The target is a luciferase domain-containing protein from the bacterial candidate phyla.

Target sequence: MRSLGHGRKLRRSLARGGTGPARALNTTLGGWDGVRITPMFGRWGYFVGERLFACFPLRDKDRDLWIRLGADDQARALRESGVRPHRRFGRQGWIELLVETEADVPGALRWLRRAWRLAAHDATPEASS

Starting minibinder sequence: MSEEAVRELFSEASYYELIAAPPEATGRIERRIVERFERAIESFKRAGDLDALREVVRRLNLSEEGKEELLRRIDEAERQ

The two are predicted to dock like this:
């Protein structure tokens, strides 16, 4: 029995899941081409195809958004106030920034779009540079 | 698979595995986690313990949507 149809239907409904800033992120990112939102881990996970490009905590007390960037974009992002390399995985391109309220979401979108572009580009078999 | 193994499967440690992996491997890791959960369902079903597995799922640190997906998979397997 194939679960693909069930999983796809559930994943689409999850674009409206979450509360507060997580819901705003899910609503916004769910509208981007190829983005799949998964609720099955300790964070909201944002994928393009099979490539995870960002994640956000489930619980309201933890508001650190993690975003995976290429090296040049990471270096640029780290010059902005409030953007930090990920405490463990910074050398792999990950950054952290706080999204404490819905008002913080627009400021995060620049870097989320860069991460999404990287993941979308790398997920295409013919995507070469 | 034990109740503790199921909790570990959906723990922050498993999510760190996804974060640490090269981006091209993250989907494979995600699928492996789901496959292990499916095997846990089979194991608990054979033992007659699906209600215990449901209680483990209800207490996981997941969104309500994530718990609903896992519970739905349990229900589907029970009907087979």
């Amino acid at each position: 029995m194939r679960s693909l149809g069930h999983g796809r239907k559930l994943r689409r409904s999850l674009a409206r899941g979450g509360t507060g800033p997580a819901r705003a992120l899910n609503t916004t990112l769910g509208g981007w081409d190829g983005v799949r939102i998964t609720p099955m881990f300790g964070r909201w996970g944002y994928f393009v195809g099979e490539r995870l490009f960002a994640c956000f905590p489930l619980r309201d007390k933890d508001r650190d958004l993690w975003i995976r960037l290429g090296a040049d974009d990471q270096a640029r992002a780290l010059r902005e106030s409030g953007v930090r390399p990920h405490r463990r995985f910074g050398r792999q391109g990950w950054i952290e920034l706080l999204v404490e309220t819905e008002a913080d979401v627009p400021g995060a979108l620049r870097w989320l779009r860069r991460a999404w572009r990287l993941a979308a580009h790398d997920a295409t078999p013919e995507a070469s540079s | 698979m034990s109740e503790e193994a199921v909790r570990e499967l959906f723990s922050e440690a498993s999510y760190y595995e996804l974060i640490a992996a090269p981006p091209e491997a993250t989907g494979r890791i995600e699928r492996r986690i789901v496959e292990r959960f499916e095997r846990a369902i089979e194991s608990f079903k054979r033992a007659g313990d699906l209600d215990a597995l449901r209680e483990v799922v209800r207490r996981l640190n997941l969104s309500e949507e994530g718990k609903e997906e896992l519970l739905r998979r349990i229900d589907e397997a029970e009907r087979q």

All structures and binding outcomes here were predicted by computation, and none was measured.

## Mutant 1: A20Y, P23D, F44Y

Combining A20Y, P23D and F44Y greatly reduced predicted binding relative to the starting design, the first parent. The binder's Ala20 had rested against target Phe89 and its Pro23 against target Arg68, while its Phe44 made no steady contact. The mutant could not be placed on the target with confidence, leaving the cause unclear.

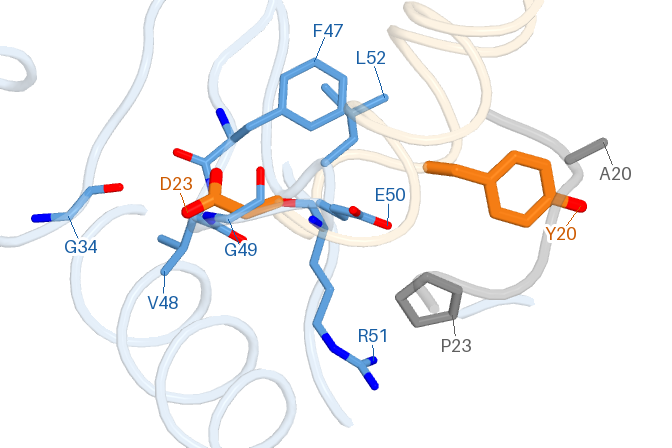
P23D and A20Y overlaid on the parent's pose near target Glu50, Arg51 and Leu52, with old side chains gray, new ones orange and target residues blue. In every panel, a dashed line is a polar contact in that particular model; a bond that most other predictions lack is treated as absent in the text.

## Mutant 2: E12W, E65L

E12W with E65L gave a much poorer predicted binder. Binder Glu12 had no steady partner, but Glu65 lay against the target's Leu14 and Pro39 and hydrogen-bonded to its Gly18 backbone. A leucine side chain cannot make that bond, which may have contributed.

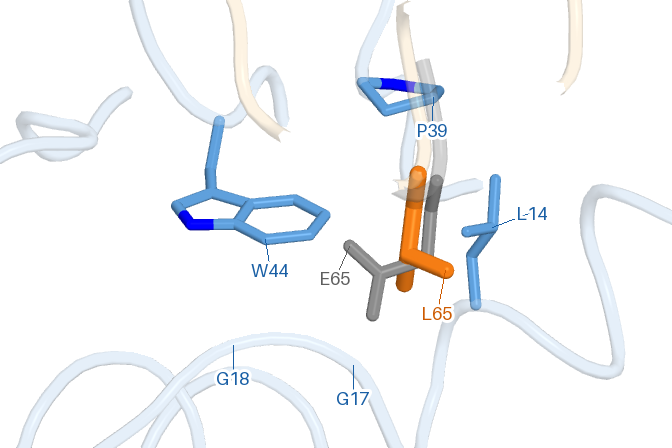
E65L overlaid on the parent's pose beside target Leu14, Gly18 and Pro39.

## Mutant 3: A20L, E69Q

A20L and E69Q were predicted to destabilize the complex severely. Leucine added bulk where alanine had met target Phe89, and glutamine replaced a glutamate that touched target Leu10 and Met40. Crowding near Phe89 is plausible, but no reliable pose emerged to confirm it.

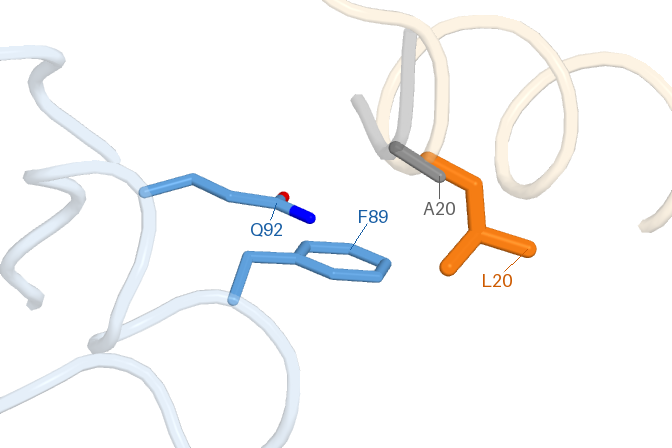
A20L beside target Phe89 and Gln92.

## Mutant 4: T26D, G66D

Predicted binding fell sharply with T26D and G66D. Binder Thr26 had hydrogen-bonded to the target backbone at Glu50 and Leu52, while binder Gly66 only grazed target Pro39. The aspartates may have put charge into spaces better suited to small, neutral residues.

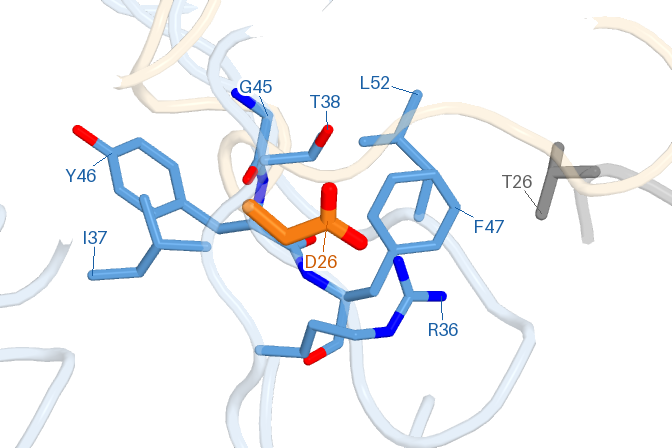
T26D overlaid on the parent's pose near target Arg36, Phe47 and Leu52.

## Mutant 5: E30K, E65D, E69M

The mutant carrying E30K, E65D and E69M was a poorer predicted binder. In the parent, Glu30 formed a salt bridge with target Arg36 and leaned on target Phe41 and Phe47. Lysine would turn that attraction into repulsion, although the other two mutations also altered interface residues and the new pose was uncertain.

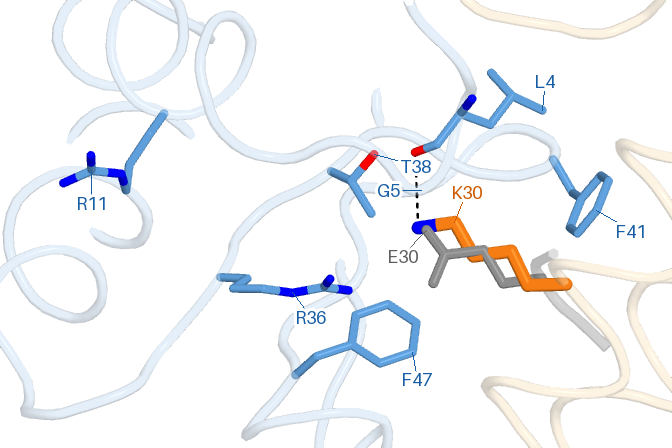
E30K near target Arg36, Phe41 and Phe47.

## Mutant 6: A20R, N61S

A20R paired with N61S reduced predicted binding by a wide margin. Arginine put a long, charged side chain where alanine had touched target Phe89. Serine shortened binder Asn61, a loop residue that brushed target Phe41, Gly42, Leu58 and Arg59. Either change could have been responsible.

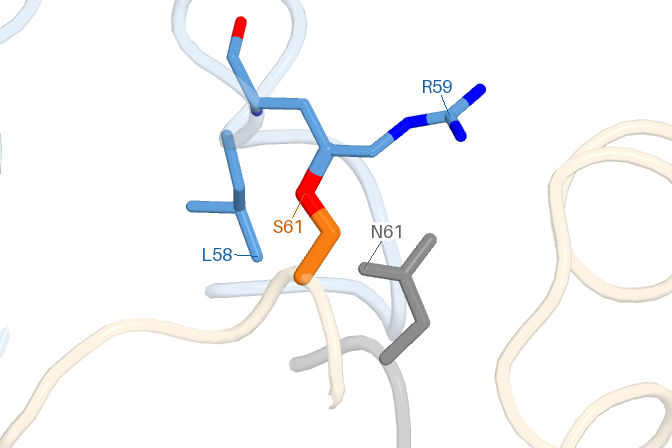
N61S beside target Leu58 and Arg59.

## Mutant 7: Y15E, A20M, E65F

Together, Y15E, A20M and E65F made a far poorer predicted binder. Binder Tyr15 had nestled against target Phe41, Arg43 and Cys55. Glutamate might seem a match for that arginine, but burying a charge beside the other two could be costly. The accompanying mutations also enlarged residues that touched the target, so the blame cannot be assigned.

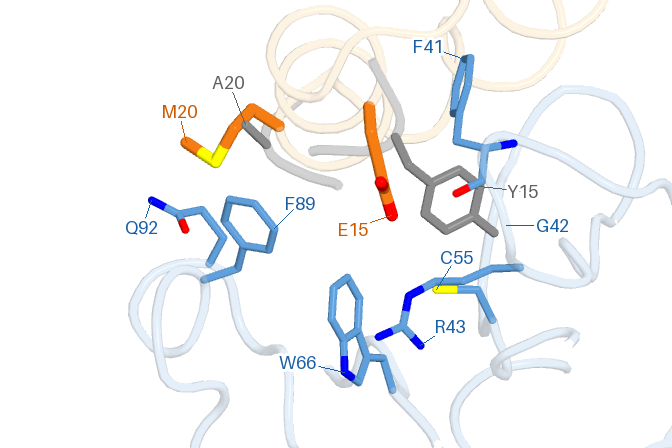
Y15E and A20M with target Phe41, Arg43, Cys55 and Phe89.

## Mutant 8: Y16W, N61Y, Q80L

Y16W, N61Y and Q80L were predicted to destabilize the complex greatly. Binder Tyr16 had fitted against target Trp66, Arg88 and Phe89, where the larger tryptophan may lack room. Tyrosine also added bulk at the binder's lightly engaged position 61, whereas its terminal Gln80 had no steady contact to lose.

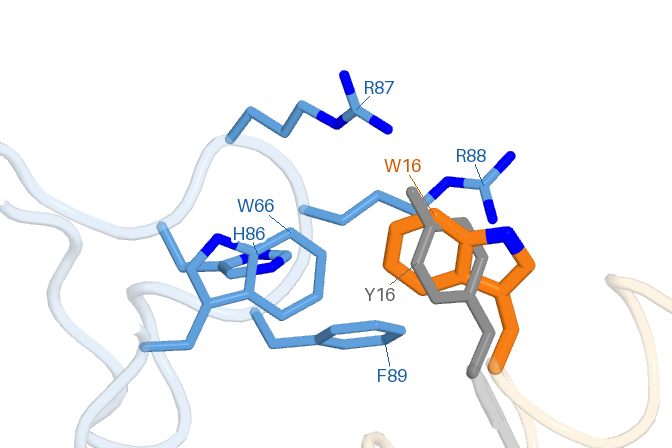
Y16W among target Trp66, Arg88 and Phe89.

## Mutant 9: Y15D, E30L

With Y15D and E30L, predicted binding was much reduced, and the starting design remained the parent. Aspartate replaced the ring that had met target Phe41, Arg43 and Cys55 with a short, charged group. Leucine, meanwhile, could not keep the salt bridge to target Arg36. Both are plausible costs.

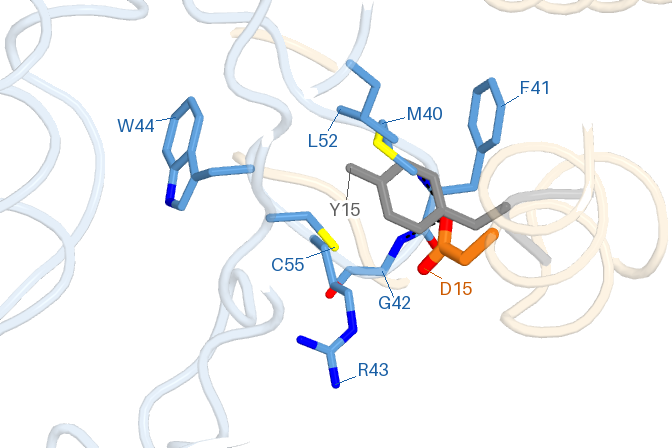
Y15D near target Met40, Phe41, Arg43 and Cys55.

## Mutant 10: Y15M, G27K

Y15M and G27K greatly improved predicted binding, and this mutant became the parent. Where tyrosine had touched target Phe41, Arg43 and Cys55, methionine met target Met40, Leu52 and Cys55, a nonpolar patch that probably suits its flexible, greasy side chain. Binder Gly27 had shared a backbone hydrogen bond with target Glu50, but the lysine found no steady partner.

The whole binder also shifted. Its Glu12, Ser14 and Pro23 gained contacts with target Trp66, Phe41 and Glu50, respectively. Its Phe10 left target Met40, its Pro23 left target Arg68, and its Ile19 lost a backbone hydrogen bond to target Trp94. The gain may therefore reflect the new seating, and neither mutation can be credited alone.

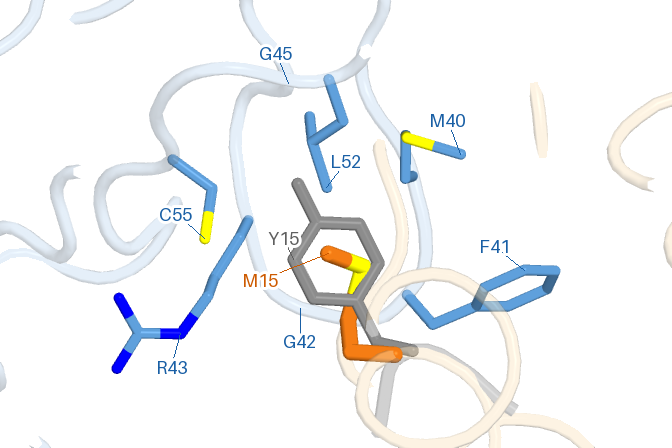
Y15M among target Met40, Phe41, Leu52 and Cys55.

## Mutant 11: A20F, K27M, S63D

Adding A20F, K27M and S63D to the new parent produced a much poorer predicted binder. Binder Ala20 had still touched target Phe89, and binder Ser63 lay against target Pro39, so either a bulky ring or a new charge could have upset the fit. The replaced lysine had made no steady contact.

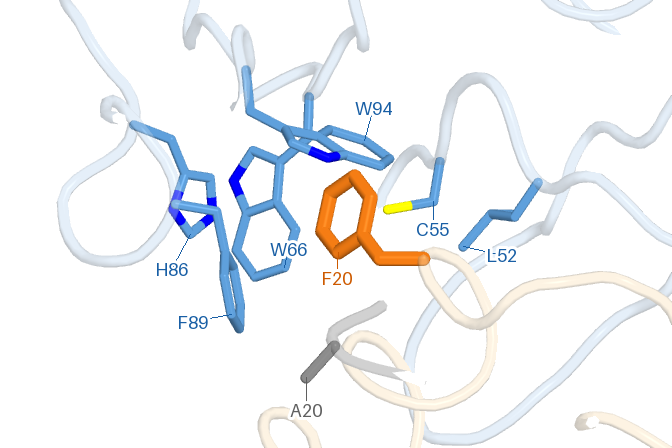
A20F overlaid on the parent's pose near target Trp66, Phe89 and Trp94.

## Mutant 12: S11N, M15P, L60I

S11N, M15P and L60I sharply reduced predicted binding. The binder's Ser11 and Leu60 had only skimmed the target, making the loss of Met15 the likeliest cause. Proline lacks methionine's reach toward target Met40, Leu52 and Cys55, and it could distort the binder's second helix.

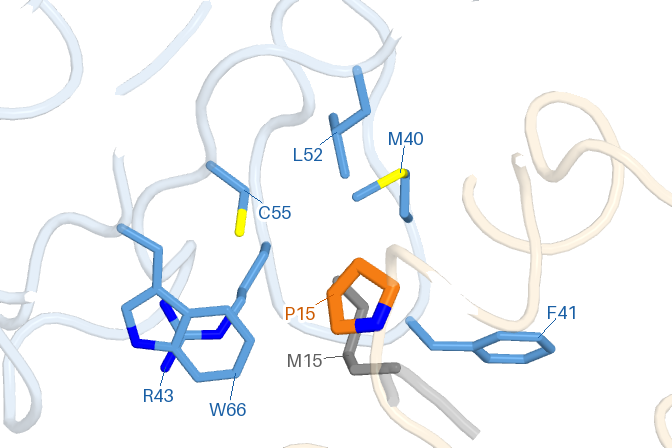
M15P near target Met40, Leu52 and Cys55.

## Mutant 13: L18F, L60Q, E65K

L18F, L60Q and E65K were predicted to stabilize the complex, and all three were carried forward. Binder Phe18 touched target Met40 and Phe41 as leucine had, but its aromatic ring may cover them more fully. Gln60 gave up a glancing contact with target Arg59. Binder position 65, already disengaged in the parent, stayed that way.

Elsewhere, binder Thr26 and Lys27 settled against target Glu50, with the threonine hydrogen-bonding to its backbone. A backbone hydrogen bond between binder Arg59 and target Arg59 was lost. L18F is the most direct explanation for the gain, but it was not tested alone.

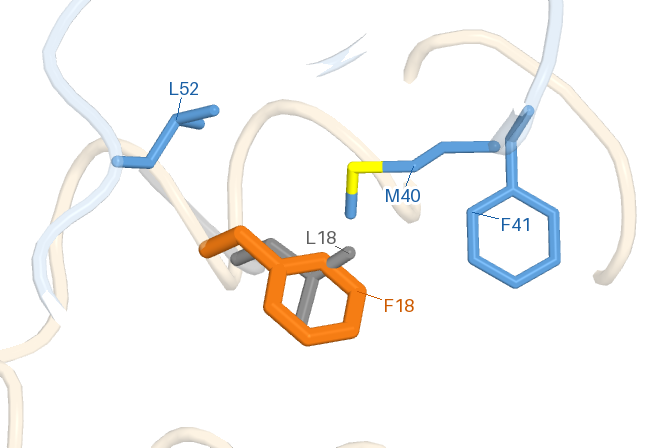
L18F beside target Met40, Phe41 and Leu52.

## Mutant 14: F10M, F18Y, L62I

Predicted binding dropped steeply with F10M, F18Y and L62I. The binder's Phe10, Phe18 and Leu62 had all pressed against target Phe41. Removing a ring, adding a polar hydroxyl and moving a side-chain branch may together have spoiled this hydrophobic cluster.

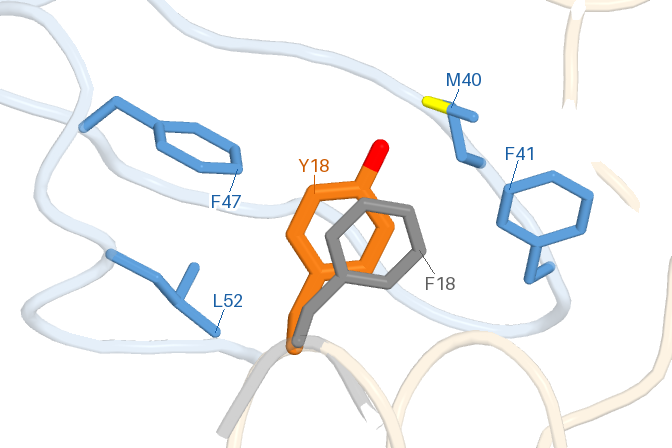
F18Y near target Met40, Phe41, Phe47 and Leu52.

## Mutant 15: F18L, P22T, N61G

F18L, P22T and N61G yielded a far poorer predicted binder. Earlier parents had tolerated leucine at position 18, which suggests that the loop mutations contributed. Binder Asn61 had touched target Gly42 and Arg59 and shared a backbone hydrogen bond with the former, an arrangement that glycine might loosen. Binder Pro22 hardly reached target Arg51 but may have stiffened its own loop.

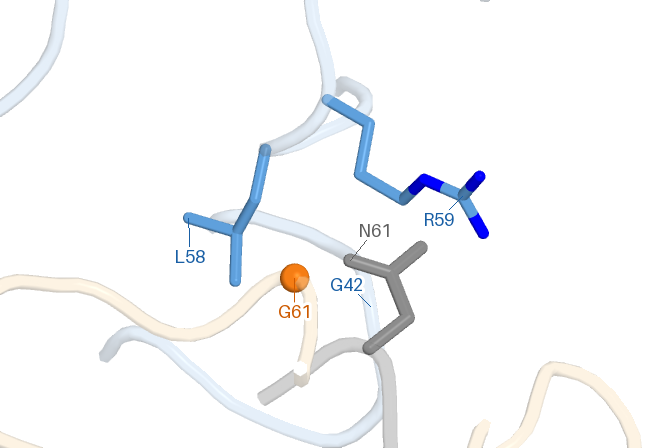
N61G beside target Gly42, Leu58 and Arg59.

## Mutant 16: I19V, P23S

I19V and P23S were predicted to destabilize the complex strongly. Binder Ile19 had sat against target Trp66, Phe89 and Trp94, and binder Pro23 against target Glu50 and Arg51. The shorter valine may leave a gap among those aromatic rings, while serine may relax the start of the third helix. The mutant's pose was too uncertain to tell.

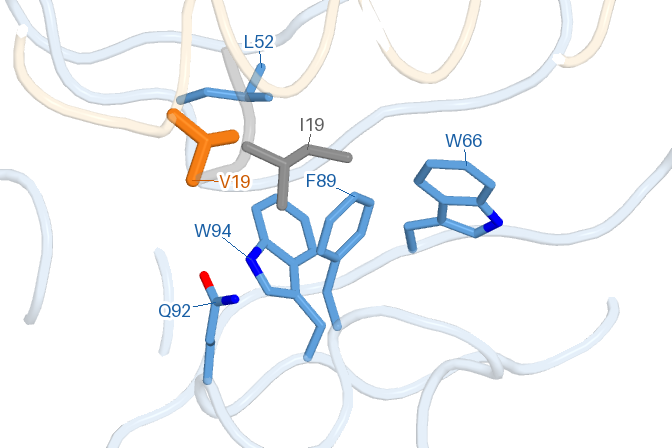
I19V among target Trp66, Phe89 and Trp94.

## What this target wants

The best design was mutant 13, a far better predicted binder than the start, carrying Y15M, L18F, G27K, L60Q and E65K.

Final sequence: MSEEAVRELFSEASMYEFIAAPPEATKRIERRIVERFERAIESFKRAGDLDALREVVRRQNLSEKGKEELLRRIDEAERQ

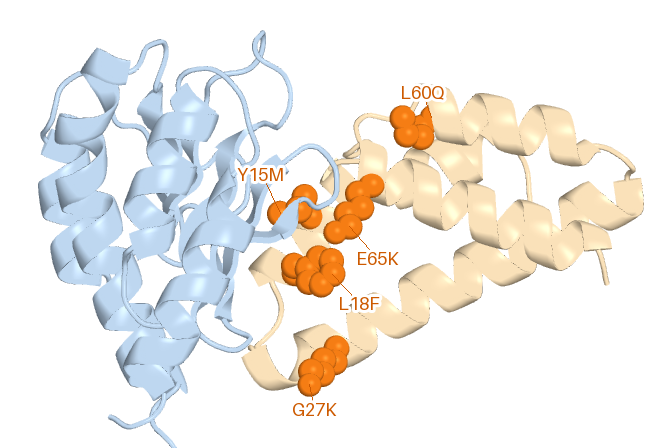
The final complex, with the target pale blue, the binder pale orange and side chains that differ from the start as orange spheres.

The predictions favor a second helix that covers two hydrophobic patches. At one, the binder's flexible Met15 and aromatic Phe18 meet target Met40 and Phe41, with Met15 also reaching target Cys55. The binder's nonpolar Phe10, Ile33 and Leu62 close around that same Phe41. At the other, formed by target Trp66, Phe89 and Trp94, the favored binder residues are an aromatic Tyr16, a branched Ile19 and a small Ala20.

Polar contacts complete the modeled interface. Binder Glu12 forms a salt bridge with target Arg43, binder Thr26 hydrogen-bonds to the backbone of target Glu50, and binder Asn61 pairs backbone to backbone with target Gly42.

The predictions argue against an acidic residue or proline at binder position 15, a larger side chain at 20, and trimming Ile19 or Asn61. Because every mutant combined several changes, these are tendencies and not isolated effects. Overall, the models favor closely fitted nonpolar side chains on both patches, with charges kept to the edges.